Student: The target is a cyanobacterial RNase H type-1 domain-containing protein: MIFNDLPGAEVVLPGLSDLQSGESNTIGALLIAIAATRLTEAGLDIQKYHLVSEPELTLYARLQDERQDAYPHYNALLNRLNSFCNALELNYKYKPSNNALEPGDTYYGKKYNA

The starting minibinder is: MPRELRRILRRAKRLVEEVPSIPDVDEAIRRVERILEELEEFEEEYKGDDEYKMIKAQAIIALIYLKDKKKKLEN

Structure prediction before any mutation:
Amino acid sequence: MIFNDLPGAEVVLPGLSDLQSGESNTIGALLIAIAATRLTEAGLDIQKYHLVSEPELTLYARLQDERQDAYPHYNALLNRLNSFCNALELNYKYKPSNNALEPGDTYYGKKYNA
Amino acid sequence: MPRELRRILRRAKRLVEEVPSIPDVDEAIRRVERILEELEEFEEEYKGDDEYKMIKAQAIIALIYLKDKKKKLEN
């Protein structure tokens, strides 16, 4: 996991771990599936073969089983996902001096003495 | 992205947030269906665009929510 400090990382990054473990129906894995193209273009390595084919409907159905506020919560999760994608794009794709795949937390963390 | 599509996407985003507050469920359904109809005209060119896909998905989920709500009111 390379991008722990980005907004929305708390909901998105567990999905990468879940997918690596073969779990494609967790909330995080479904969020990855929803934004797979955008995340891939921003530099994340996402194997699309493992993604749920209808992740939006699957996510909403899961939230309906778990909560009474599924609709507003679904919208909040998508807003967090969008925030993560925006921040990822600004930190990797927009910076012309960085390679697209350079790990920010590995390199920037040592530079900041974090 | 065409300015017409941007306008539709903004209206869709505002509508999906307003959906729980619209008292007339049938009117809310009609408004969401209109958005989906307007988006369909751009589907072939923009189906791969992340913003288009995400907002279209939000509209589809809004419609599912509203149809469930209408079914409960009829009981």

How does it sit?

Tutor: All structures and binding outcomes here are predictions, untested by experiment. The binder's third helix dominates, setting I61 against target L57, Y60, Y71 and Y74, while its first helix also reaches target Y71.

Student: Binder D50 hydrogen-bonds to target R38's backbone, A62 and Y65 touch target Y71, and D68 has no steady partner. How does D50G/A62I/Y65N/D68V compare with this baseline?

Tutor: It falls far short in predicted affinity, with no reliable pose. Disturbed packing around target Y71 may contribute.

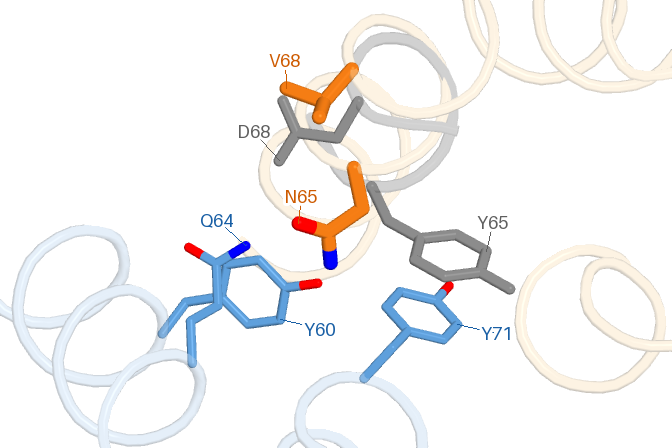
Y65N/D68V overlaid on the baseline pose near target Y60, Q64 and Y71, with old side chains gray, new ones orange and target residues blue. Only one of the repeated predictions is pictured each time, with dashes for its possible hydrogen bonds; the description keeps to bonds found in a majority of the models.

Student: Binder V19 touches target Y71, and D50 bonds to target R38. Would V19M/D50F bind more strongly or weakly?

Tutor: More weakly, the prediction suggests. F50 meets target I34, A35 and R38, perhaps too little to repay the lost hydrogen bond. M19 keeps target Y71, but binder P20 loses it.

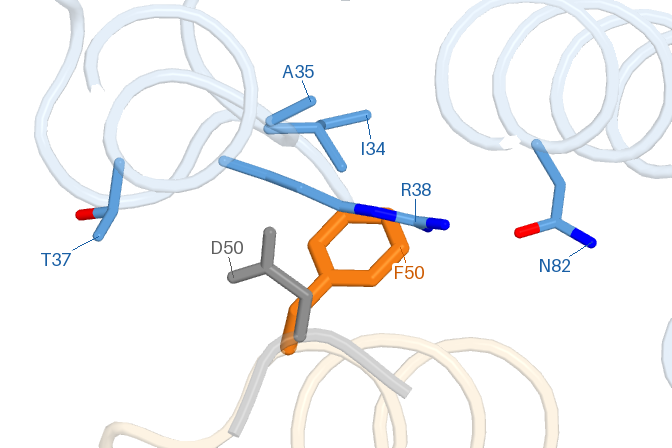
D50F near target I34, A35 and R38.

Student: Binder R34 has no steady target contact, and A62 rests against target Y71. What is your verdict on R34K/A62N?

Tutor: Favorable; predicted binding rises, making this the baseline. N62 adds a hydrogen bond to target Y71, the likelier cause since K34 stays uninvolved. Binder D50 switches to target T37, Q58 bonds to target N75 and I60 meets target L57, while V16 and V19 loosen from target Y71.

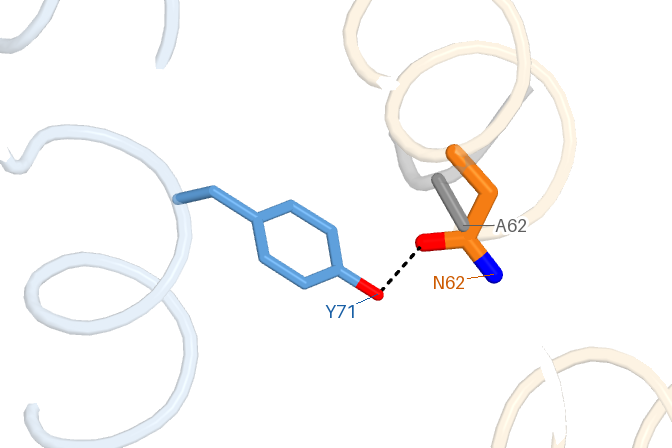
A62N beside target Y71.

Student: Binder D50 and I60 hold those partners, I61 sits among the target's tyrosines, and Y65 touches target Y71. Which way would D50E/I60R/I61V/Y65I move binding?

Tutor: Sharply downward in the model, leaving no dependable pose. Smaller side chains at 61 and 65 may underfill the aromatic patch.

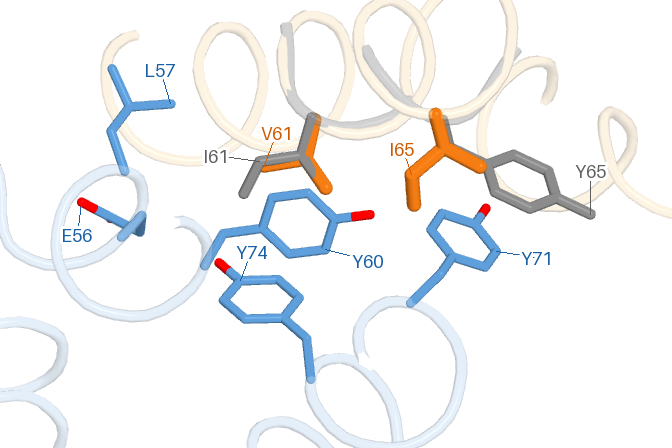
I61V/Y65I overlaid on the baseline pose near target L57, Y60, Y71 and Y74.

Student: Binder I8 lacks steady target contact, and M54 grazes target E56. Does I8A/M54Q damage binding?

Tutor: It doesn't; predicted binding improves, and both mutations carry forward. Q54 still only grazes target E56, and binder P20 eases off target Y71, so the contacts don't explain the gain.

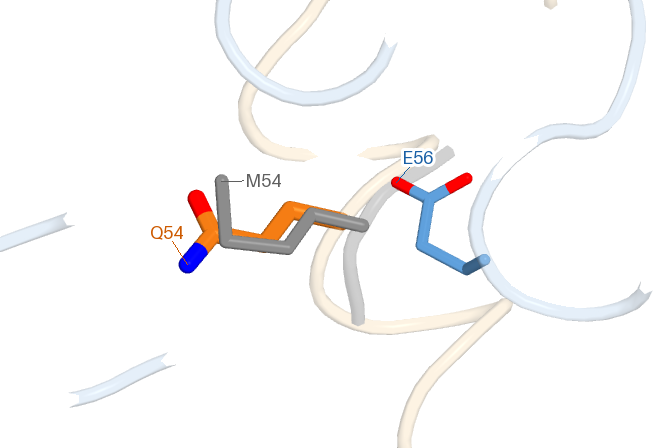
M54Q beside target E56.

Student: Binder V19 brushes target Y71, and D68 now hydrogen-bonds to target Q64. How does V19S/D68Y compare?

Tutor: It trails the baseline badly in predicted affinity and cannot be placed reliably. Bulky tyrosine may disrupt the bond to target Q64.

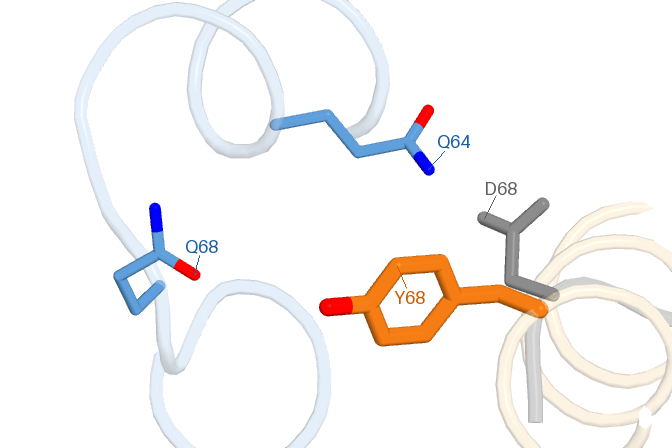
D68Y overlaid on the baseline pose near target Q64 and Q68.

Student: Binder N62 bonds to target Y71, and I64 leans on target Y60. Is N62A/I64Q a stronger or weaker candidate?

Tutor: Much weaker, as modelled. The N62 bond disappears, Q64 only skims target L57 and Y60, and binder I60 leaves target L57. Renewed first-helix contacts with target Y71 apparently cannot compensate.

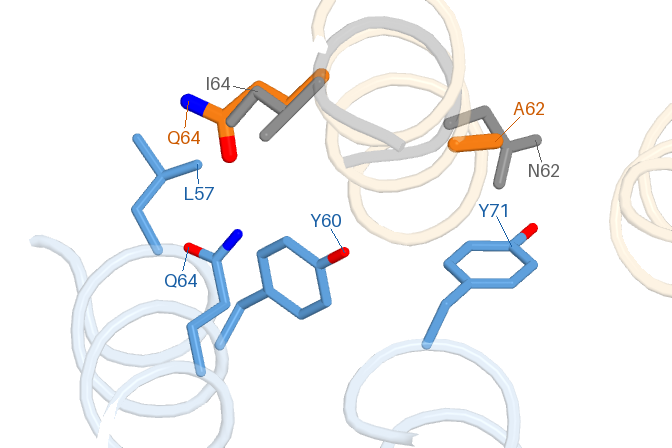
N62A/I64Q near target L57, Y60 and Y71.

Student: Binder A57 touches target E56, and I64 touches target Y60. Your verdict on A57K/I64V?

Tutor: Very unfavorable; predicted binding drops steeply. Both contacts persist, leaving the cause unclear. Valine may cover the ring less well, and any attraction between lysine and glutamate seems insufficient.

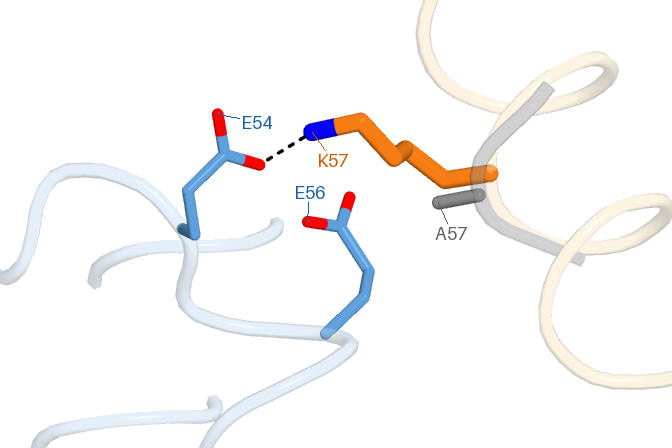
A57K near target E54 and E56.

Student: Binder A57, I60, N62 and D68 meet target E56, L57, Y71 and Q64, respectively. Where would A57S/I60L/N62E/D68Q take binding?

Tutor: Far downward, by prediction. All four keep their partners, so the contacts offer no explanation. Placing a charge against target Y71 might be costly.

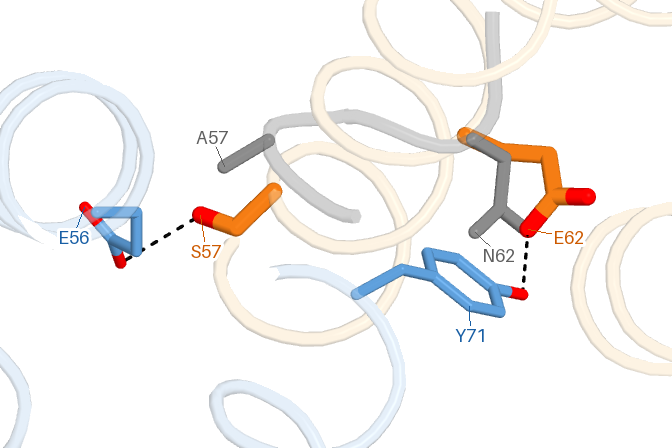
A57S/N62E near target E56 and Y71.

Student: Binder P20 grazes target Y71, N62 and Y65 hold it, and D68 bonds to target Q64. Does P20V/N62F/Y65R/D68A hurt?

Tutor: It does; predicted binding suffers greatly, and the pose is uncertain. Phenylalanine and alanine side chains cannot supply the old hydrogen bonds, which plausibly matters.

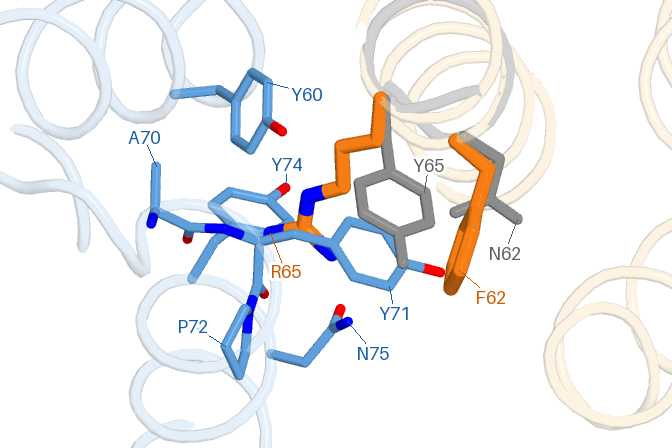
N62F/Y65R overlaid on the baseline pose near target Y60, Y71 and N75.

Student: Binder V19 skims target Y71, while A57, N62 and D68 meet target E56, Y71 and Q64. How does V19F/A57S/N62E/D68Y measure up?

Tutor: Its expected affinity is far below the baseline's, without a trustworthy pose. Three mutations recur from earlier losing variants, but none is isolated.

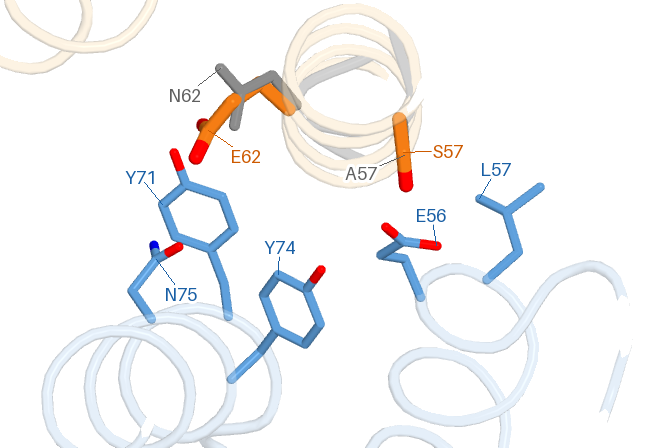
A57S/N62E overlaid on the baseline pose near target E56, Y71 and N75.

Student: Binder S21 and F42 lack steady target contacts, while N62 and I64 engage target Y71 and Y60. Would S21G/F42Y/N62A/I64Q be stronger or weaker?

Tutor: Far weaker, the model suggests. G21 and Y42 stay uninvolved, A62 lacks the hydrogen bond, and Q64 hardly reaches target Y60. This repeated loss points toward N62A/I64Q as a pair.

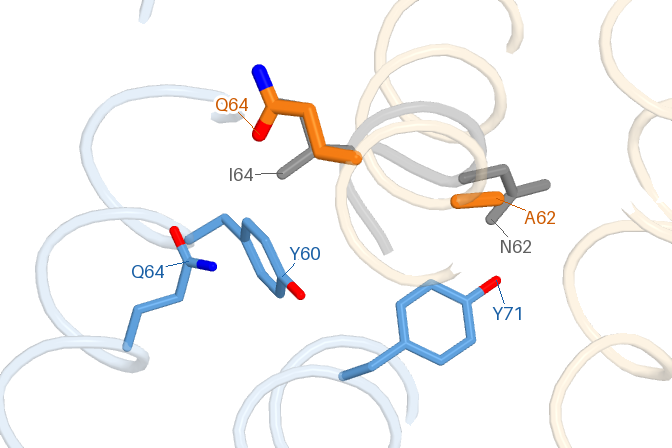
N62A/I64Q near target Y60, Q64 and Y71.

Student: Binder I61 fills the aromatic patch, V19 grazes target Y71, Y65 lies against it, and D68 bonds to target Q64. How do you judge V19A/I61Y/Y65R/D68N?

Tutor: Unfavorably; computed binding plunges, with no convincing placement. Tyrosine may be too large for the space I61 occupies.

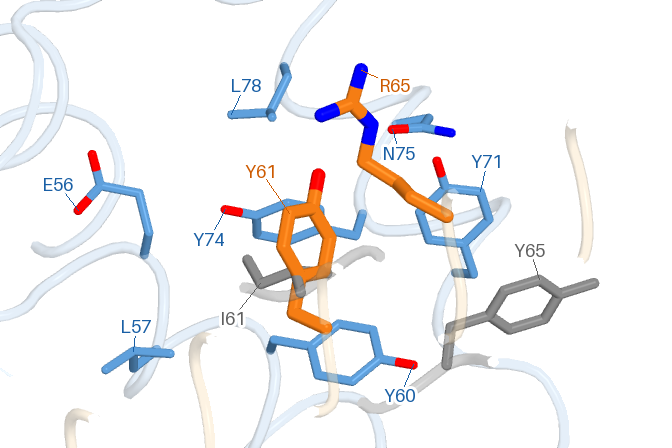
I61Y/Y65R near target L57, Y60, Y71 and Y74.

Student: Binder P20 brushes target Y71, I61 and N62 engage it, and I64 covers target Y60. Which way does P20A/I61Y/N62D/I64F shift binding?

Tutor: Steeply down, in the prediction, with no settled pose. Added rings could crowd the target's tyrosines, and the charge at 62 may also hurt.

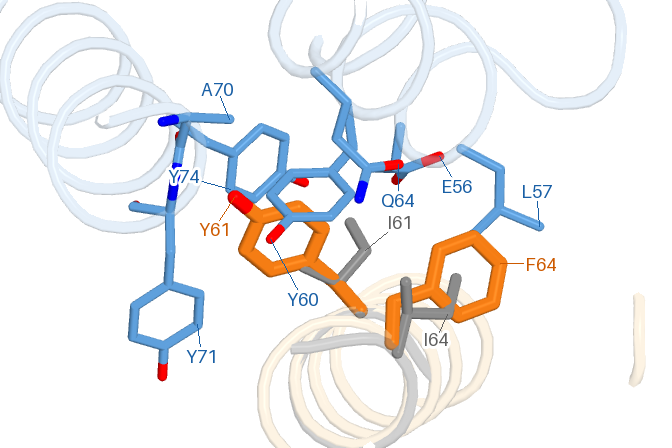
I61Y/I64F overlaid on the baseline pose near target L57, Y60, Y71 and Y74.

Student: Binder V16 skims target Y71, while D50, A57 and I60 meet target T37, E56 and L57. Does V16A/D50E/A57M/I60K damage binding?

Tutor: It doesn't; modelled binding improves, and this becomes the baseline. A16 still skims target Y71, and E50 keeps the bond to target T37. M57 spans target E56 and L57, while K60 leaves the interface. Long, nonpolar methionine may take over I60's packing, though its effect isn't isolated.

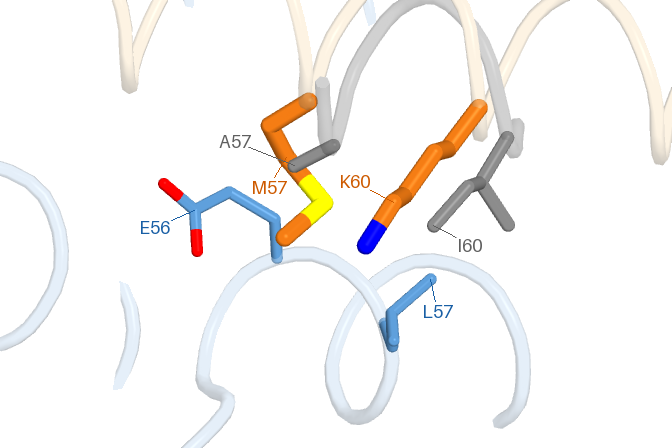
A57M/I60K near target E56 and L57.

Student: Binder A16 and V19 both lightly contact target Y71. How does A16Y/V19P compare with the baseline?

Tutor: It falls far short in predicted affinity. Y16 gains no grip, P19 loses contact, and binder Q58 loses its bond to target N75. Proline may distort the first helix.

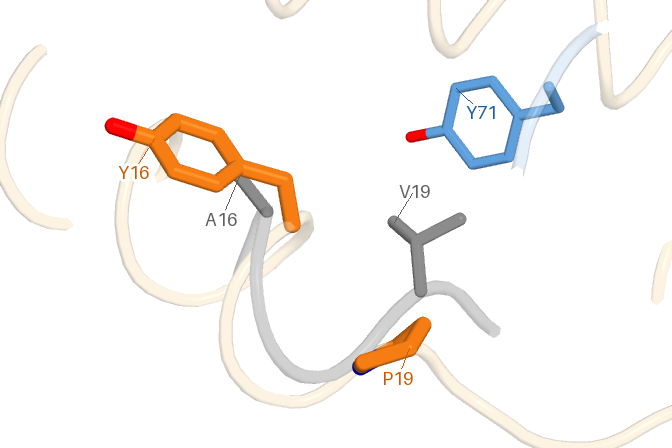
A16Y/V19P beside target Y71.

Student: Which design is best overall?

Tutor: The one combining R34K/A62N, I8A/M54Q and V16A/D50E/A57M/I60K, predicted to bind far better than the start: MPRELRRALRRAKRLAEEVPSIPDVDEAIRRVEKILEELEEFEEEYKGDEEYKQIKMQAKINLIYLKDKKKKLEN

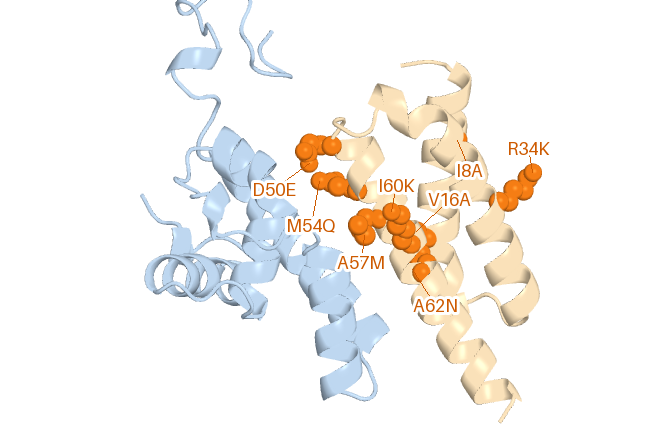
The final complex, with the target pale blue, the binder pale orange and mutated side chains as orange spheres.

Student: What does this target want from a binder?

Tutor: The predictions favor a helix with a nonpolar center: I61 against target L57, Y60 and Y74, I64 on target Y60, aromatic Y65 on target Y71, and flexible M57 across target E56 and L57. Around it they favor hydrogen bonds, from the neutral amides N62 and Q58 to target Y71 and N75, and from an acidic residue at 50 to target T37.

They disfavor variants that resize I61, replace I64, Y65 or D68, put an acid at 62, or introduce proline at 19. Every variant combines mutations, so each single-position preference remains an inference.